The target is a TfoX N-terminal domain-containing protein from Magnetospirillum: MSRKPKGPSSEDQAAAGLAHELFSDLGPIRMRRMFGGAGLYCGELFFAIILDGVLYLKGDGDSADDYRAAGSEAFTWHNPKTGKDVTMNFFTLPEDAVDDADRALDWGRVALAAAMRAGMRNGGR

The starting binder is a nanobody: QVQLVESGGGLVQAGGSLRLSCAASGFTYPIITAAWYRQAPGKEREWVAAINGGGSSSRYADSVKGRFTISRDNAKNTVYLQMNSLKPEDTAVYYCNVRTYSYSGTRYEYWGQGTQVTVSA

Backbone model:
């Protein structure tokens, strides 16, 4: 087997660049590597992920319908043990955010709101 | 204060067309989603169509796909529902619905008063 260099794919690098371009006005954006991809944080708020070159924004039960109305699709992972798909509350970047900086920031705030709600539940134990 | 005012309902024969309007005013925060719902007598309110705040993406209930078109005019802050090829089963009160998020993450949802659409056979 040939060894492959460690490092982000060109698709992951493009997604990270897009995220920085779209969301830096929300506040400082940090990226941390995660198994299978990367997590994006604004301050301490985990609000987005990059998996296989795709940027997903965090959602929850409150915001899921808003993402779907915008044409976003939820991240789905196929569980090989059960043969079933597991849908996560992370959504592809809405279409109106791609070429419109103001719309992108609106969706970034939706994602941060979901992250804040998740942190409040976790912090409340 | 936030207001949603629907107009454009009425009586129309089957096969006809109507265009509903929802004039939105008084919003502090950007609209993330605009939608139309309807409620027929004796039935629960059902979703009909939705459009994102930018107007670039729309979704429809299966029962209206190909006949109804949702759109918005950002300059007028107005959402439209173009209803073509109307059927008697489209008879309902149609409601405008708008969702916004505050900058602190609070989600707000607003409803209009409704406009009656009646489709005769």
């Amino acid at each position: 087997m040939s060894r492959k260099p460690k490092g982000p794919s060109s698709e992951d690098q493009a997604a990270a660049g897009l995220a920085h371009e779209l969301f830096s006005d929300l506040g400082p954006i940090r990226m941390r590597r995660m198994f299978g991809g990367a997590g994006l944080y604004c301050g301490e708020l985990f609000f987005a992920i990059i998996l296989d070159g795709v940027l997903y924004l965090k959602g929850d039960g409150d915001s899921a319908d808003d993402y779907r109305a915008a044409g976003s699709e939820a991240f789905t992972w196929h569980n090989p043990k059960t043969g079933k798909d597991v849908t996560m509350n992370f959504f592809t970047l809405p279409e109106d955010a791609v070429d419109d900086a103001d719309r992108a920031l609106d969706w970034g705030r939706v994602a941060l709101a979901a992250a804040m709600r998740a942190g409040m539940r976790n912090g409340g134990r | 204060q936030v207001q949603l005012v629907e107009s454009g309902g009425g009586l129309v024969q089957a096969g006809g067309s109507l265009r509903l309007s929802c004039a939105a005013s008084g919003f502090t925060y950007p609209i993330i989603t605009a939608a139309w719902y309807r409620q027929a007598p004796g039935k629960e309110r059902e979703w009909v169509a939705a459009i994102n705040g930018g107007g670039s993406s729309s979704r429809y209930a299966d029962s209206v796909k190909g006949r109804f078109t949702i759109s918005r005019d950002n300059a007028k802050n107005t959402v439209y529902l173009q209803m073509n090829s109307l059927k008697p089963e489209d008879t309902a009160v149609y409601y405008c619905n708008v969702r916004t998020y505050s900058y602190s993450g609070t989600r707000y949802e607003y409803w209009g008063q409704g406009t009656q659409v009646t489709v005769s056979a």

The site is mostly helical, spanning target residues 62–71 and 103–117 along with D96. Target D66 is its hub, hydrogen-bonded by binder T33 and Y101 and salt-bridged by binder R99 and R107. Numbering runs sequentially along each chain, not by an antibody scheme. All structures and binding effects here are predicted, not measured. Each variant is compared with its parent, the best design so far.

We begin with I32L and R99F. Binder I32, in CDR1, rests against target D66, W107 and V110, while R99, in CDR3, pairs with D66. The bottom line is much poorer predicted binding, with no reliable pose. Phenylalanine cannot form the salt bridge and leucine may fit differently, but the two effects cannot be separated.

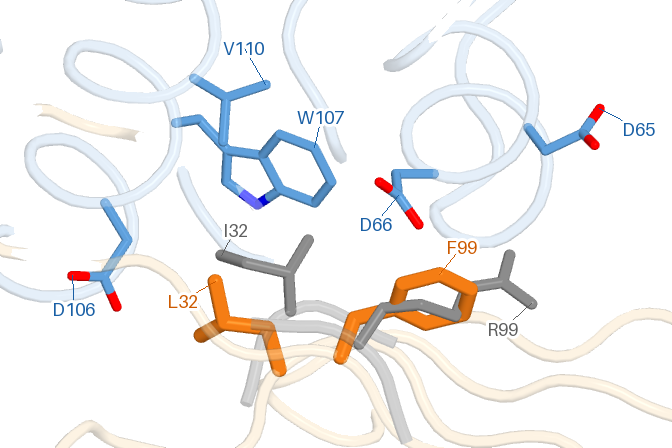
I32L and R99F on the parent's pose near target D66, W107 and V110, with old side chains gray, new ones orange and target residues blue. In every panel, a dashed line is a polar contact in that particular model; some don't hold up in repeat predictions, and the text doesn't count them.

R99K changes only that salt-bridging arginine. This variant is predicted to be a far weaker binder than the parent, and cannot be placed with confidence. Positive charge alone seems insufficient: target D66 may need the reach and forked hydrogen bonding of a guanidinium group.

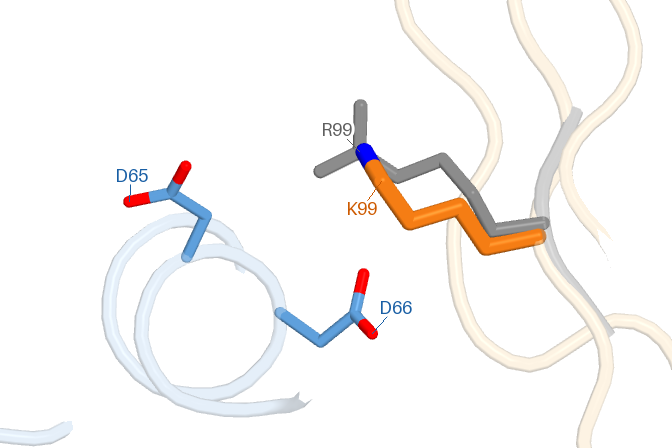
R99K beside target D65 and D66.

G105L replaces a CDR3 glycine that only grazes target A113 and R117. Predicted engagement improves, and this becomes the parent. Leucine lies against target R109, L112, A113 and M116, probably burying a largely nonpolar helix face that glycine left uncovered.

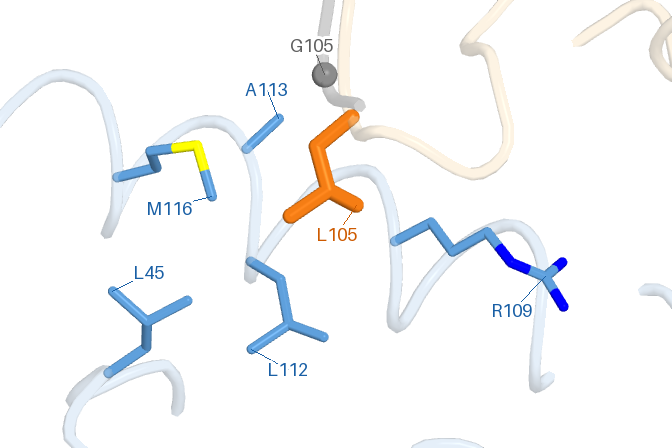
G105L with target L45, R109, L112, A113 and M116.

Next, P30F replaces the CDR1 proline lying against target D106, and L105G takes the leucine off its patch. Carrying both, the binder forms a much weaker modelled interaction, with no dependable pose. Losing leucine presumably gives back its gain, but the starting design docked with glycine there, so phenylalanine at 30 probably does harm too.

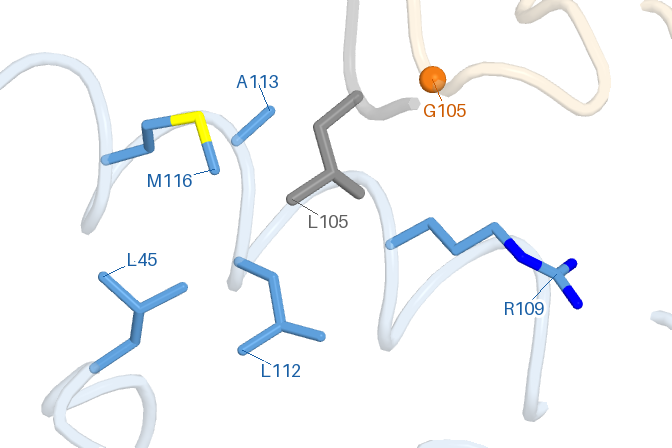
L105G on the parent's pose, facing target R109, L112, A113 and M116.

G54R and S57G both fall in CDR2. Binder G54 skims target D96 and R103; S57 contacts A70 and hydrogen-bonds to the target backbone at A70 and G71. After these replacements, the binder likely binds far more loosely. Arginine reaches D96 but bonds to its backbone without forming a salt bridge, while G57 merely brushes A69. Lost packing, a floppier loop or arginine's bulk could each contribute.

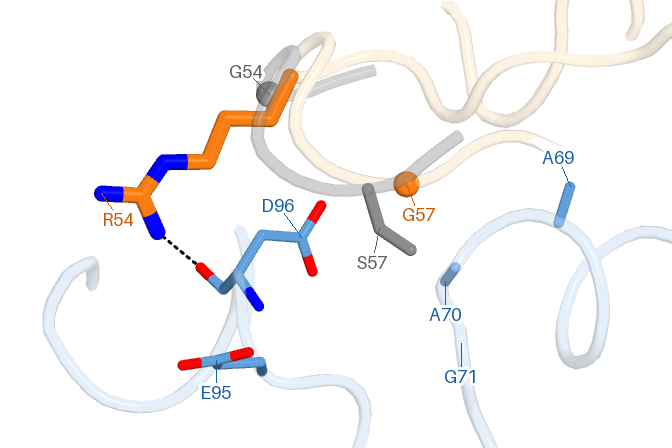
G54R and S57G near target A69, A70, G71 and D96.

R59G removes a CDR2 side chain that contacts target A69 and bonds to the R68 backbone, and L105M alters the leucine on the helix patch. Introducing them is expected to lower binding sharply, and no clear pose emerges. Glycine gives up arginine's reach and methionine is floppier than leucine; either might be responsible.

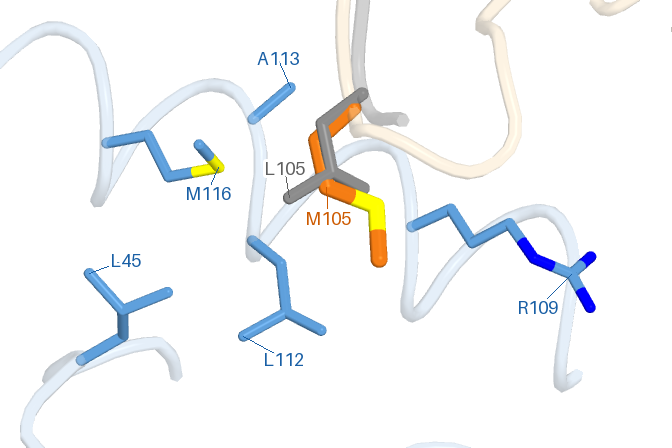
L105M with target R109, L112, A113 and M116.

R99H and L105I revisit the salt bridge to target D66 and the packing around target A113. The result is much poorer predicted binding, without a trustworthy pose. Histidine is short and mostly neutral, an unlikely substitute for arginine, though isoleucine's different shape may matter as well.

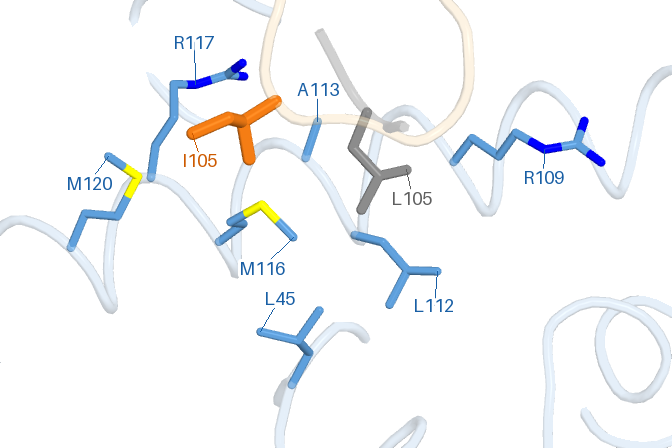
L105I on the parent's pose, near target R109, L112, A113 and M116.

G54A and S58T each add a methyl group in CDR2, where G54 lightly touches target D96 and R103, and S58 grazes A69. The variant is a stronger predicted binder, and both replacements carry forward. Binder A54 now sits against D96, T58 remains marginal, and R59 loses its hydrogen bond to target R68. The added packing is a plausible cause, though neither replacement is tested alone.

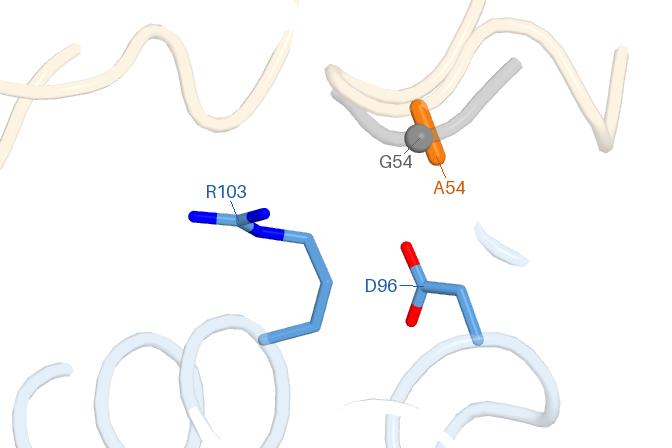
G54A beside target D96 and R103.

S56G and S104I replace peripheral serines, one in CDR2 brushing target D96, the other in CDR3 brushing M116. Predicted engagement falls steeply, and the pose becomes uncertain. Such slight contacts do not explain this; altered loop conformations might.

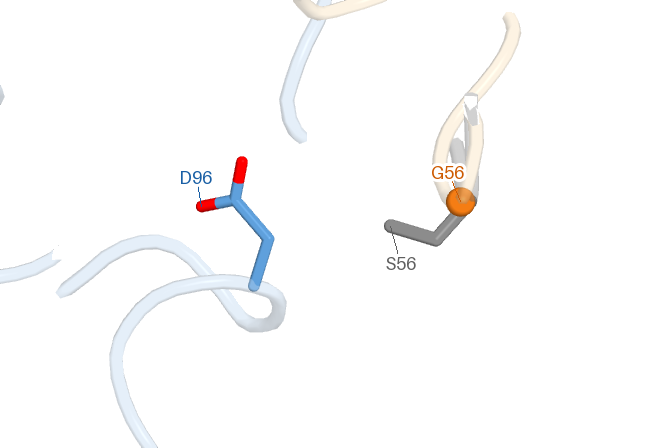
S56G near target D96.

Y101H and L105S come next. Binder Y101 hydrogen-bonds to target D66 and covers V110 and A113, beside the patch under L105. With both replacements, the modelled interaction is far weaker than the parent's and has no settled pose. Smaller, more polar side chains probably leave the helix face poorly covered, although we cannot divide the blame.

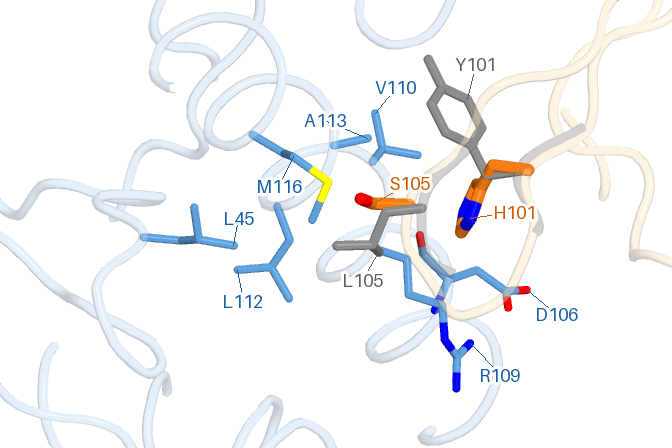
Y101H and L105S on the parent's pose, by target R109, V110, L112, A113 and M116.

Now L105I appears alone, replacing the leucine that contacts target R109, L112, A113 and M116. The binder likely binds much more loosely. Isoleucine touches the same residues, so the contacts offer no explanation; branching next to the backbone may strain the loop or spoil the fit. It also means the earlier R99H pairing says little about histidine itself.

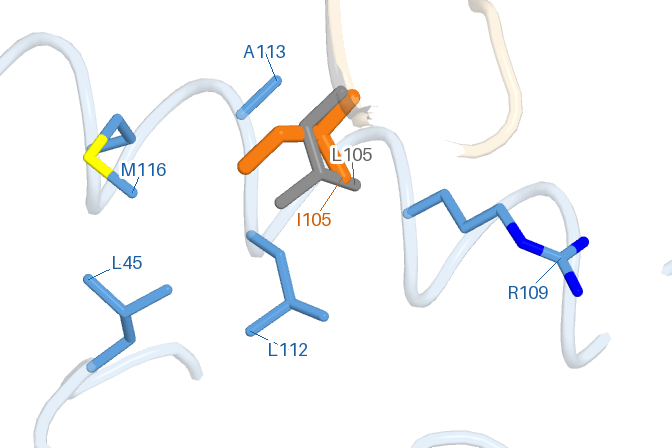
L105I against target R109, L112, A113 and M116.

A54T changes the alanine lying on target D96, and T106I a CDR3 residue with no persistent target contact. Introducing them is predicted to raise binding, giving a new parent. Binder T54 hydrogen-bonds to D96 and rests against R103, while I106 stays off the target. Threonine's hydroxyl and methyl seem suited to this spot, but an indirect contribution from I106 remains possible.

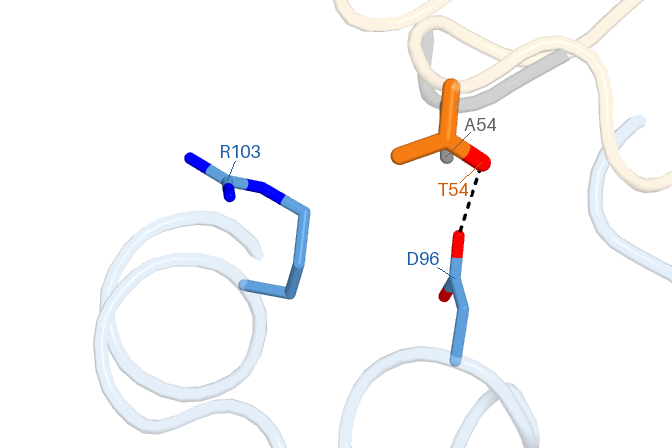
A54T with target D96 and R103.

S56D and S57N return to CDR2. Binder S56 grazes target D96, and S57 lies on A70, bonding in this parent to the backbone of A69 and G71. Predicted binding comes out much poorer. Binder D56 makes no steady contact, perhaps repelled by D96, while N57 still touches A70 and bonds to its backbone instead. Either change could unsettle the loop.

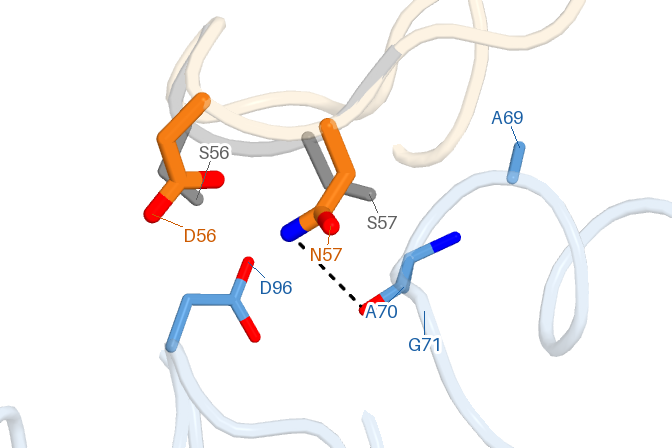
S56D and S57N near target A69, A70, G71 and D96.

P30Y replaces the proline on target D106, and R59E the arginine lying along target R68 and A69. This variant is predicted to be far weaker than the parent, with no reliable pose. An aromatic at 30 again accompanies a loss, but reversing the charge at 59, near an acidic stretch of target, could equally account for it.

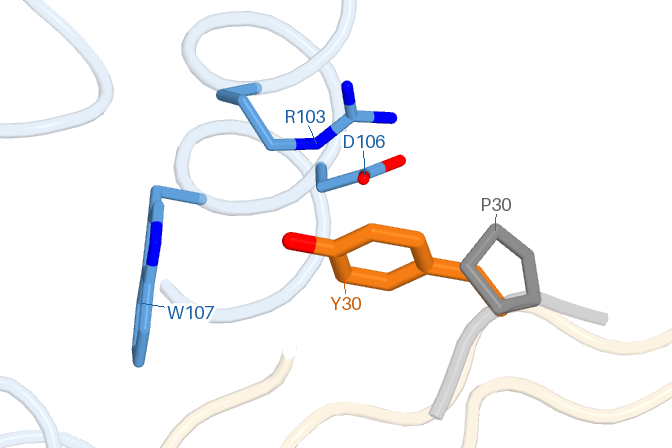
P30Y on the parent's pose, near target R103, D106 and W107.

S57P replaces the serine bonded to the target backbone at A69 and G71, and L105F the leucine on the helix patch. Predicted engagement improves, and both are kept. Binder P57 gives up those hydrogen bonds but still rests on A70, and F105 covers the same residues as leucine. Target R103 gains hydrogen bonds from binder N52 and the backbones of I31 and I32. Proline may stiffen CDR2 and the aromatic ring may fill the patch more fully, but neither can be credited alone.

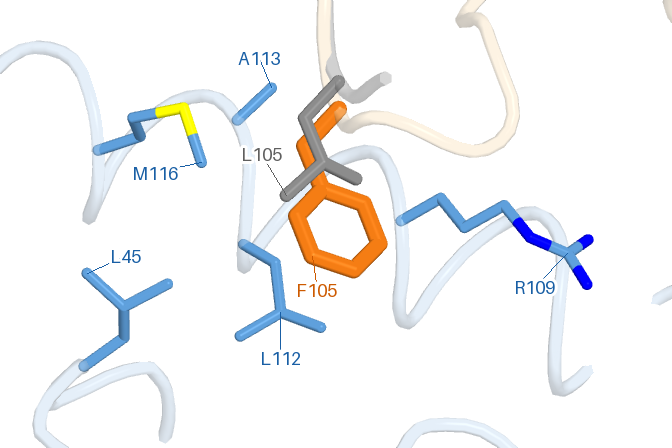
L105F against target L45, R109, L112, A113 and M116.

That variant is the best overall, with a confidently modelled interface and much stronger predicted binding than the start. It carries G54T, S57P, S58T, G105F and T106I: QVQLVESGGGLVQAGGSLRLSCAASGFTYPIITAAWYRQAPGKEREWVAAINGTGSPTRYADSVKGRFTISRDNAKNTVYLQMNSLKPEDTAVYYCNVRTYSYSFIRYEYWGQGTQVTVSA

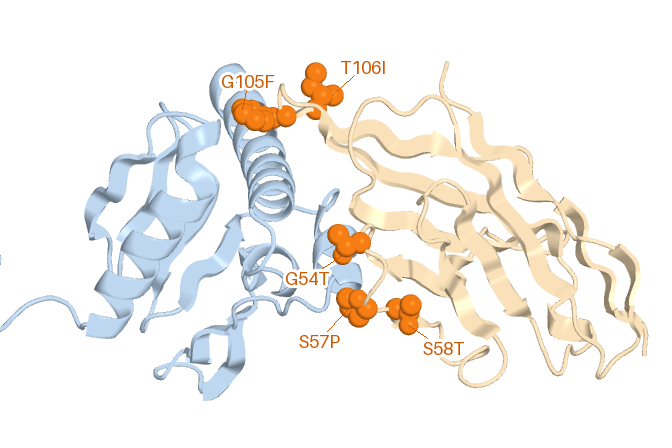
The final complex, target pale blue and binder pale orange, with side chains that differ from the start as orange spheres.

For this target, the predictions favor surrounding D66 with binder T33, Y101, R107 and R99, where even lysine is a poor substitute. They favor leucine, or phenylalanine as tested alongside P57, at binder 105 to cover target R109, L112, A113 and M116, and disfavor isoleucine or glycine there. On evidence from paired replacements, CDR2 does best with a small side chain at 54, preferably threonine, against target D96 and R103, and proline or serine at 57 against A70. Binder P30, I32 and R59 are best retained. Aromatics at 30, arginine at 54, acids at 56 or 59 and added glycines in CDR2 are worth avoiding, though each appears only alongside another change.